# Editing a nanobody against a magnesium chelatase subunit ChlD-like protein

The target is a magnesium chelatase subunit ChlD-like protein from Burkholderiales, possibly a single domain of it.

Target sequence: MASGTCVHWPRTLAARGTAPLDPSHLRFRRTDPRGGVLHCVVLDCSGSMAHGEPLALAKGVLLRLLERAYQTRAEVALVCFAAGHAEVRLAPSRARRWNDDWVRPITGGGGTPLALGLARADQLLARQARQRPGQQRWLWLLTDGRSTESPPRPAWADHVVVVDVERNPVPLGRCRHLADGWGTEYRSAEAAIADPRLP

Starting nanobody, numbered sequentially along the chain: QVQLQESGGGLVQAGGSLRLSCVASGRTIEGDTSVWFRQAPGKERKFVAAIRDDITNYAESVKGRFTISRDNAKNTVHLQMNSLKPEDTAVYYCHSYDPESLAQYWGKGTQVTVSS

Predicted complex (target, then binder):
Amino acid sequence: MASGTCVHWPRTLAARGTAPLDPSHLRFRRTDPRGGVLHCVVLDCSGSMAHGEPLALAKGVLLRLLERAYQTRAEVALVCFAAGHAEVRLAPSRARRWNDDWVRPITGGGGTPLALGLARADQLLARQARQRPGQQRWLWLLTDGRSTESPPRPAWADHVVVVDVERNPVPLGRCRHLADGWGTEYRSAEAAIADPRLP
Amino acid sequence: QVQLQESGGGLVQAGGSLRLSCVASGRTIEGDTSVWFRQAPGKERKFVAAIRDDITNYAESVKGRFTISRDNAKNTVHLQMNSLKPEDTAVYYCHSYDPESLAQYWGKGTQVTVSS
Repeated sequence: MASGTCVHWPRTLAARGTAPLDPSHLRFRRTDPRGGVLHCVVLDCSGSMAHGEPLALAKGVLLRLLERAYQTRAEVALVCFAAGHAEVRLAPSRARRWNDDWVRPITGGGGTPLALGLARADQLLARQARQRPGQQRWLWLLTDGRSTESPPRPAWADHVVVVDVERNPVPLGRCRHLADGWGTEYRSAEAAIADPRLP
Repeated sequence: QVQLQESGGGLVQAGGSLRLSCVASGRTIEGDTSVWFRQAPGKERKFVAAIRDDITNYAESVKGRFTISRDNAKNTVHLQMNSLKPEDTAVYYCHSYDPESLAQYWGKGTQVTVSS
């Protein structure tokens, strides 16, 4: 097992300047030797989620993720989006006890701004990539798929999982389509609750 | 008006190399997250590589073969593609987004075809 340190590439490259890279240029960061894991949850807090089972399923998934993150000493973050708005409800930090305010719906008019929520999360993940370059970054999108947007895959996540909380009698299937288009994992909410398979 | 224009695509034999360029006009892309996506015939658009400042991220399928870089003086993002495979055949799209406004910009794409 390595107790190792991670190379701090910005400081290493600054020390190198224009010279060929050699071992005397290596600078190290004081970090967890393995880099750790961040689970960034992006939660659809729209009106369609607020009425009925989709929010309860999303809460169940989030509780499982928090439980696993606590056991594995991972960090968690939460970004919520609705009503033309996206906000960070939990900045990256070690997992802690559940807070019901995290899943409180965002009320107001307007559509479900999936692209804005993902961009906000991706901005957060880009900051993490700079600060903790060895950290593995997971993004979990929890939505019922009602957005008509087709946003690009989050660029700063190492792993992306689309968790489908749709409970309509005639499902739209947009969550699976989105995950397939990104080349990323799709899970039903039930599968995620039963066995999230967190690293 | 912000515009992204890709170039450098073409036909190449398997094992060959191409260098794509994306020139931005109408805004300075230094500080943006710049991304290459690709879309194979009949498939959805997929992430290839991203760069912001001095940090990068790559899809697993291209790690070690592709290198993304940015020349801020020329307001240009590059994708160096080495050891090309037929499965790399796609239209490659340049994408950029402003971290402050979260506004997103797309190029029109450039075709890359890798023959066996």

All structures and binding effects here are computed estimates that experiments would have to confirm.

## 1. Positions 55 and 102

The first variant changes binder I to V at position 55 in CDR2 and L to F at position 102 in CDR3. I55 packs against target A129, R130 and W156, and L102 against target A119 and R120.

The pair is predicted to impair binding, so the starting design remains the parent sequence. No reliable pose emerges. Valine may reach too little surface or phenylalanine may be too bulky, but their effects cannot be separated.

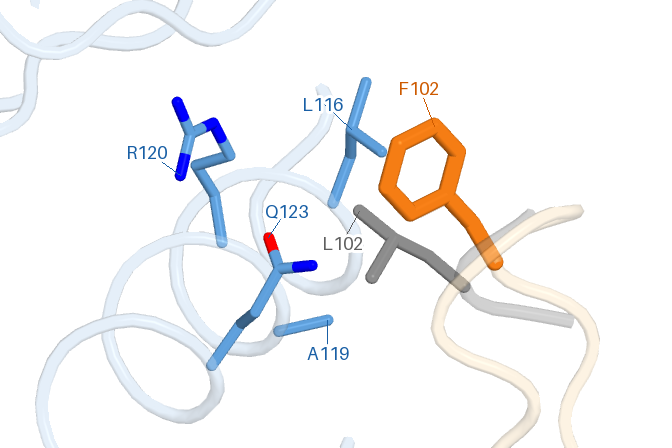
L to F at position 102, overlaid on the earlier pose near target L116, A119, R120 and Q123, with the old side chain gray, the new one orange and target residues blue. Throughout, dashed lines are the polar contacts of just the one model drawn; only those that persist from model to model count as bonds in the text.

## 2. Positions 52 and 99

Next come R to L at position 52 in CDR2 and P to V at position 99 in CDR3. Binder R52 lies against target W156, while the P99 backbone hydrogen-bonds to target Q123.

The calculation favors this variant, which becomes the parent sequence. L52 keeps the W156 contact, and V99 packs against target A119 and Q123. Removing a positive charge near the target's arginines may help, as may valine's packing, though neither edit is tested alone.

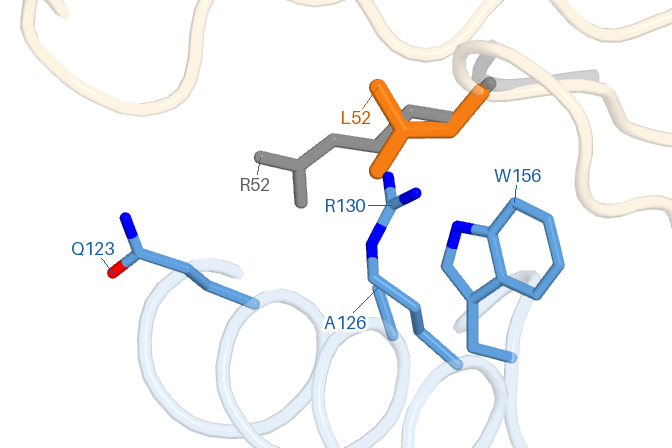
R to L at position 52, with target Q123, A126, R130 and W156.

## 3. Position 102

The edit is L to H at position 102, where the binder's leucine now touches target L116.

Histidine is expected to hurt binding and is dropped. The model cannot place the complex with confidence, but a polar ring plausibly suits this hydrophobic contact less well than leucine does.

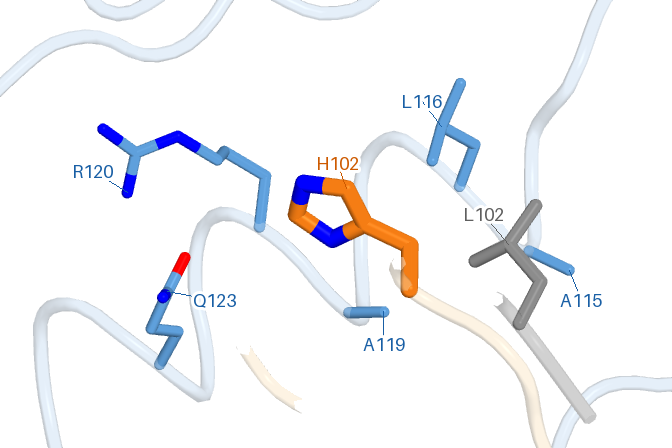
L to H at position 102, with target L116, A119, R120 and Q123.

## 4. Position 51

This variant changes I to W at position 51, a CDR2 residue that only grazes target W156.

The edit is computed to be unfavorable, and I51 stays. The pose is uncertain. This position commonly points into a nanobody's core, so tryptophan might distort the loop.

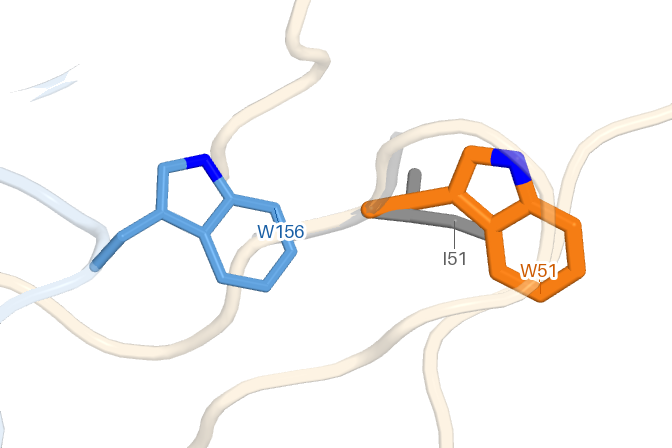
I to W at position 51, overlaid on the earlier pose beside target W156.

## 5. Positions 55 and 57

Two CDR2 edits come together: I to L at position 55 and N to G at position 57. I55 contacts target A126, R130 and W156. N57 rests on W156 and hydrogen-bonds to the backbone of target A155.

The combination is disfavored by the calculation and set aside. L55 trades A126 for target A129, whereas G57 loses the hydrogen bond and hardly reaches W156. Those losses are a plausible cause, although the edits are not separated here.

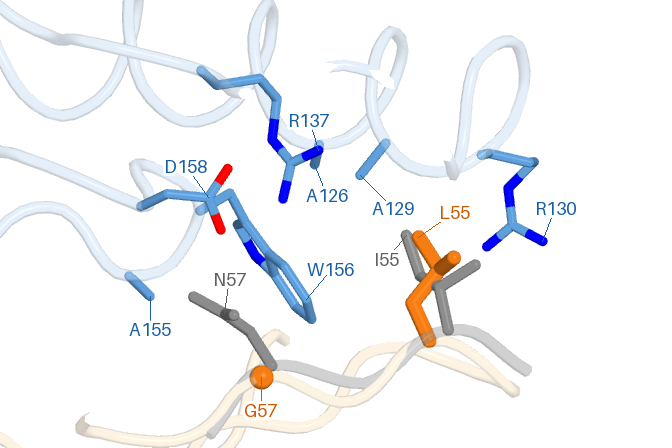
I to L at position 55 and N to G at position 57, with target A129, R130, A155 and W156.

## 6. Position 53

Here the edit is D to E at position 53 in CDR2, whose aspartate forms a salt bridge with target R130.

Predicted binding is essentially unchanged, and the parent sequence stands. E53 preserves the bridge, while binder L102 gains contact with target A119. Either length of acidic side chain apparently serves.

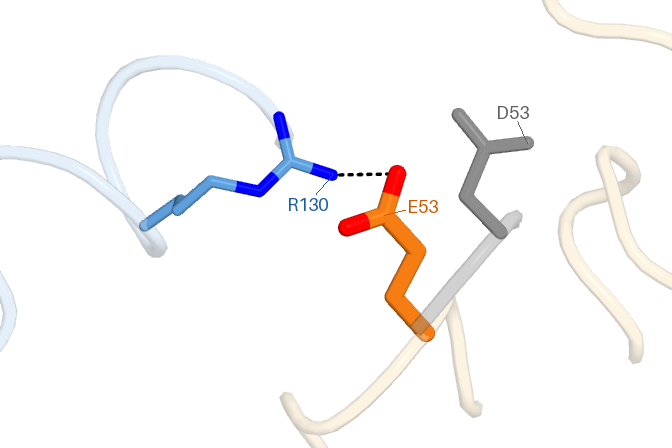
D to E at position 53, with target R130.

## 7. Positions 56 and 57

The CDR2 edits are T to Y at position 56 and N to M at position 57. T56 brushes target W156, and N57 contacts both W156 and the target A155 backbone.

Together they are predicted to impair binding severely, and neither is kept. No dependable pose is found. Methionine cannot reproduce asparagine's side-chain hydrogen bonding, but the bulky tyrosine could also be responsible.

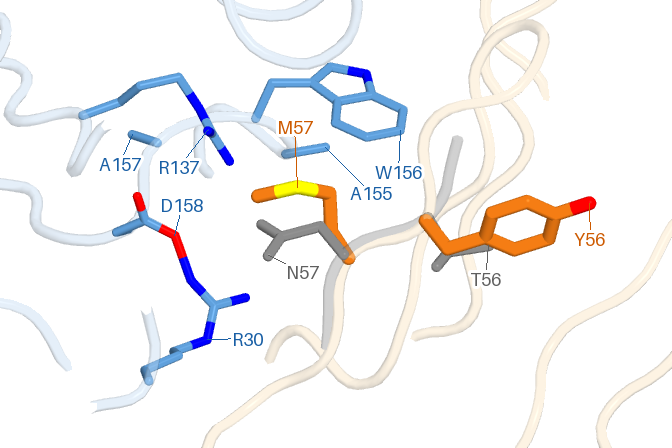
T to Y at position 56 and N to M at position 57, overlaid on the earlier pose near target A155, W156 and D158.

## 8. Position 52

This variant makes L to G at position 52, where the binder's leucine sits against target W156.

The change is computed to be strongly unfavorable, so L52 remains. The binder's placement becomes unclear. Glycine probably leaves the tryptophan poorly covered and may also loosen CDR2.

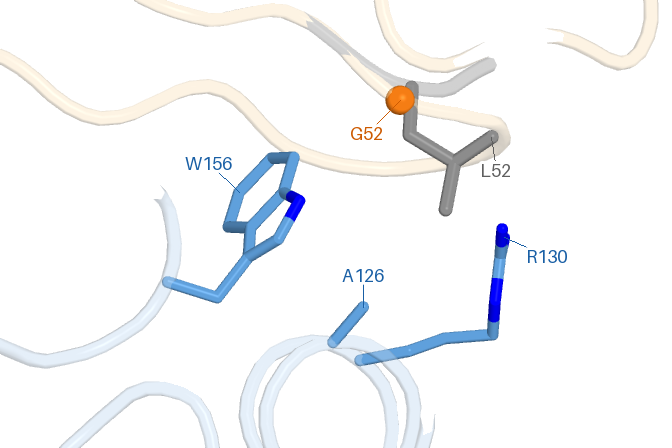
L to G at position 52, overlaid on the earlier pose near target A126, R130 and W156.

## 9. Position 58

The edit is Y to R at position 58, a CDR2 residue with no consistent target contact.

The calculation is indifferent, and Y58 is retained. Arginine finds no lasting partner either, which probably explains why so different a side chain matters so little.

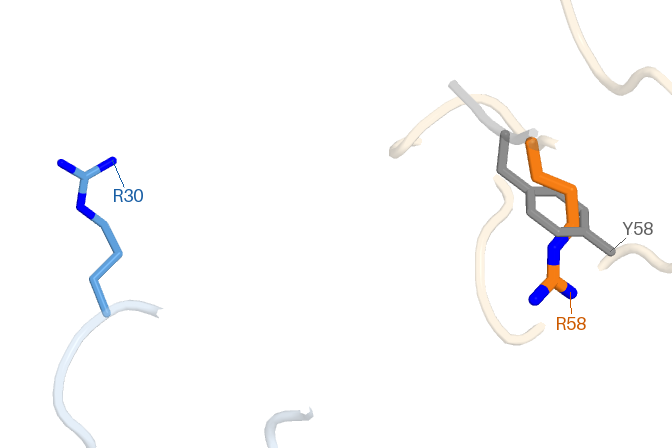
Y to R at position 58, with target R30.

## 10. Position 33

In CDR1, the edit is T to S at position 33. In the parent sequence, this threonine packs against target W156.

Serine is predicted to improve binding greatly and is carried forward. S33 hydrogen-bonds to W156, the binder's G31 backbone bonds to target R130, and binder L52 gains packing on target A126 and R130. Meanwhile, binder D54 loses its salt bridge to R130, and binder V99 and L102 lose packing on target Q123 and L116, respectively. Removing a methyl group seems to let the loops settle more snugly around W156.

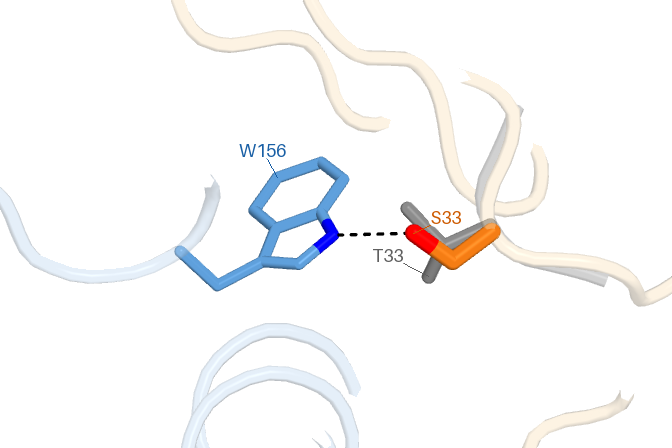
T to S at position 33 beside target W156, with the old binder overlaid on the new pose.

## 11. Positions 50 and 55

This variant pairs A to Y at position 50 in CDR2 with I to L at position 55. Both original residues touch target W156, and I55 also meets target R130.

The pair is expected to hurt binding badly and is discarded. No trustworthy pose results. Crowding of W156 by tyrosine is plausible, since it is much the larger change, but it is not isolated.

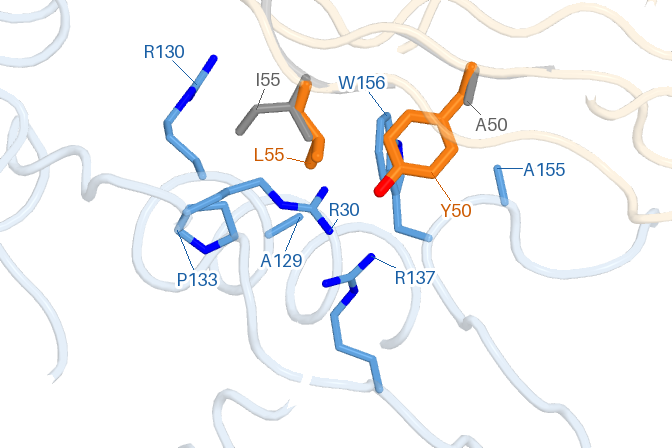
A to Y at position 50 and I to L at position 55, overlaid on the earlier pose near target R130, A155 and W156.

## 12. Positions 53 and 99

The edits are D to N at position 53 and V to A at position 99. D53 forms salt bridges with target R130 and an R27 side chain. V99 packs against target R127, and its backbone hydrogen-bonds to target Q123 and R127.

The calculation strongly disfavors this variant, leaving the parent sequence in place. With no well-defined pose, the cause is open: asparagine removes a charge, and alanine removes packing surface.

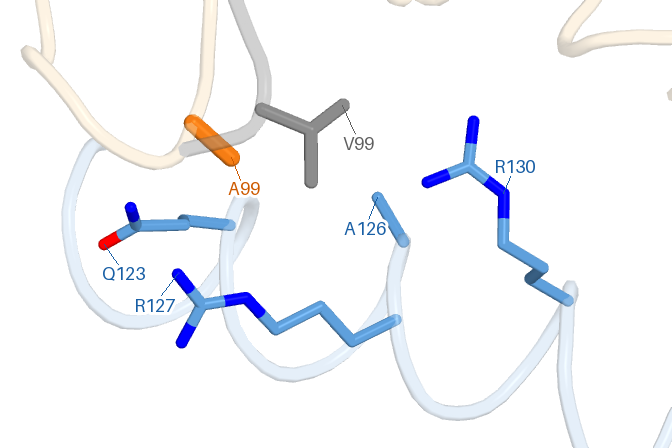
V to A at position 99, overlaid on the earlier pose near target Q123, A126, R127 and R130.

## 13. Position 57

The edit is N to R at position 57, where asparagine touches target W156 and bonds to the target A155 backbone.

Arginine is computed to be favorable and joins the parent sequence. It keeps those contacts, adds a hydrogen bond to the target A157 backbone, and packs against target D158 in a salt bridge. These gains appear to outweigh the nearby positive charges of target R137 and R153, along with lost hydrogen bonds from binder E44 to target H177 and binder V99 to target R127.

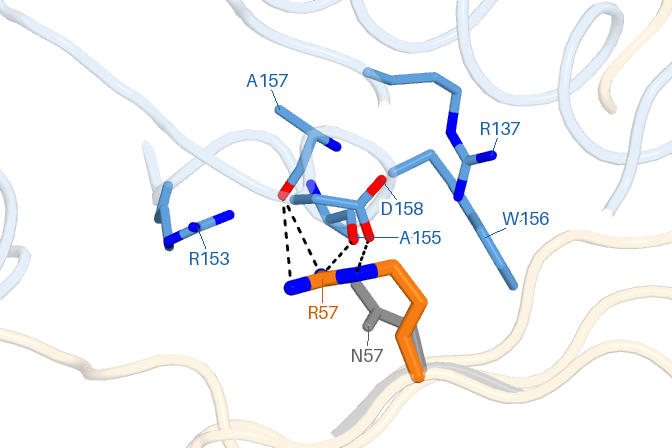
N to R at position 57, with target R137, R153, A155, W156, A157 and D158.

## 14. Position 55

Now I to L at position 55 is made alone. The isoleucine contacts target R130, P133 and W156.

The edit is expected neither to help nor to hurt, so I55 stays. Leucine packs on target A129 and W156, and binder V99 regains its backbone bond to target R127. This tolerance suggests that the accompanying edits drove the predicted losses in variants 5 and 11, although their parent sequences differed.

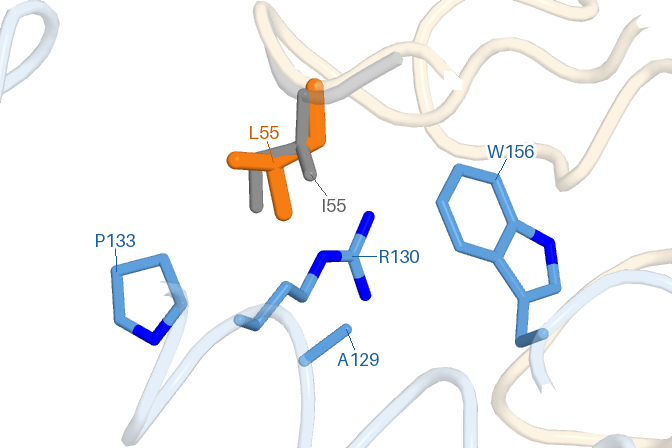
I to L at position 55, with target A129, R130, P133 and W156.

## 15. Position 53

This variant changes D to W at position 53, the binder's salt-bridge partner for target R130.

Tryptophan is predicted to impair binding and is not adopted. It lies against target R127 and R130, but the bridge disappears, as do the contacts of binder G31 and L52 with R130. Since glutamate is tolerated here, negative charge seems more useful than added surface.

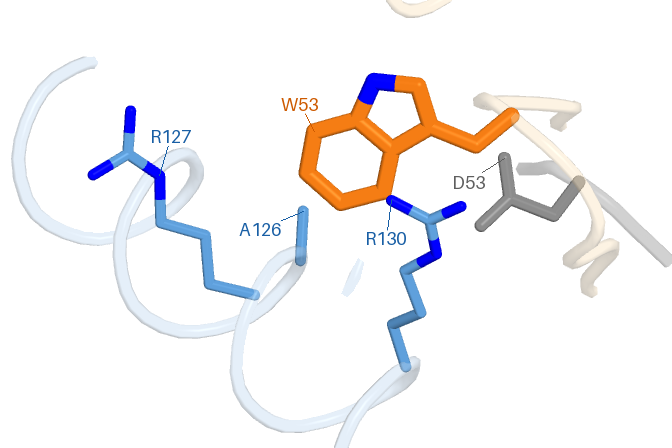
D to W at position 53, with target A126, R127 and R130.

## 16. Positions 57 and 99

Two starting residues return through R to N at position 57 and V to P at position 99. R57 engages target A155 through D158, while V99 packs on target R127 and bonds through its backbone to target Q123.

This reversal is computed to be highly unfavorable, and R57 and V99 remain. N57 loses the A157 and D158 contacts, P99 loses R127, and binder Y97 stops packing on target D122, although binder E44 recovers its bond to target H177. Variant 13 suggests that losing arginine explains at least part of the decline.

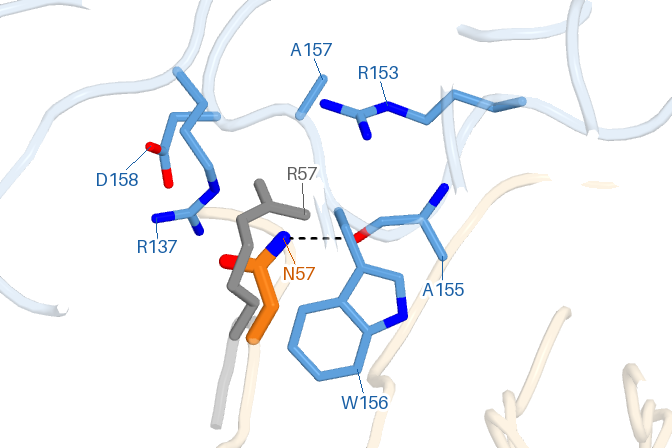
R to N at position 57, with target A155, W156, A157 and D158.

## 17. Position 57

The edit is R to F at position 57. The binder's arginine packs on target W156, pairs with D158 and bonds to the A155 and A157 backbone.

Phenylalanine is heavily disfavored by the calculation, so R57 is kept. The complex has no convincing pose. A nonpolar ring supplies neither side-chain hydrogen bonds nor charge, which this site probably rewards.

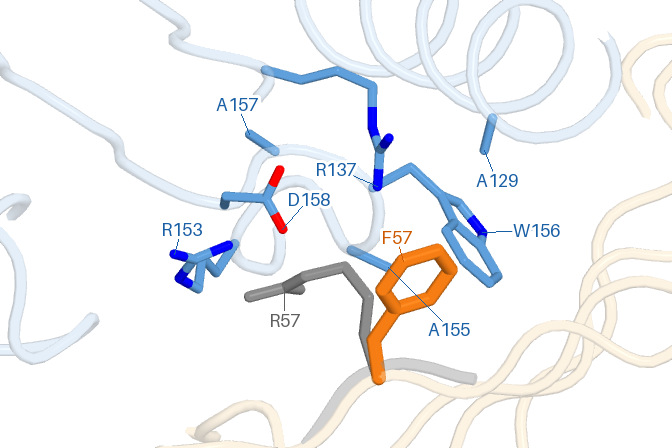
R to F at position 57, overlaid on the earlier pose near target A155, W156, A157 and D158.

## 18. Position 50

This variant makes A to R at position 50, where the binder's alanine sits against target W156.

The edit is expected to hurt binding sharply and is rejected. The modelled arrangement is unreliable. Together with the tyrosine in variant 11, this suggests there is little room beside W156.

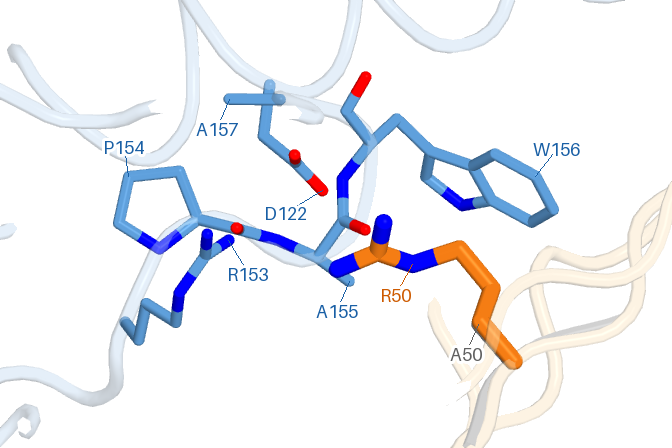
A to R at position 50, overlaid on the earlier pose near target R153, A155 and W156.

## The final design

The best design is variant 13, carrying T to S at position 33, R to L at position 52, N to R at position 57 and P to V at position 99. Its interface is confidently modelled, and it is predicted to bind far better than the start.

Final sequence: QVQLQESGGGLVQAGGSLRLSCVASGRTIEGDSSVWFRQAPGKERKFVAAILDDITRYAESVKGRFTISRDNAKNTVHLQMNSLKPEDTAVYYCHSYDVESLAQYWGKGTQVTVSS

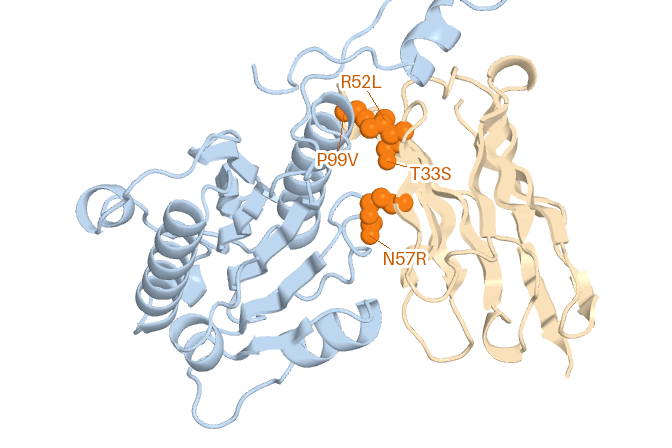
The whole final complex, with the target pale blue, the binder pale orange and side chains that differ from the start shown as orange spheres.

## What this target wants from a binder

The predictions favor a close fit around target W156: hydrogen-bonding serine at binder position 33, small alanine at 50, leucine at 52, and isoleucine or leucine at 55. They also favor complementary charges, with aspartate or glutamate at binder 53 facing target R130, and arginine at 57 reaching target D158 and the neighboring backbone.

Along the target helix from A119 to R127, the preferred model uses binder Y97, V99 and L102 for packing and E100 for a salt bridge to R127. Binder framework residues F37, F47 and W106 cover target P152, R153 and A155. Of all these, only V99 and L102 are varied, so the importance of the others is untested.

The calculations argue against large side chains at binder 50 or 51, glycine at 52, loss of the acid at 53, phenylalanine at 57 and histidine at 102.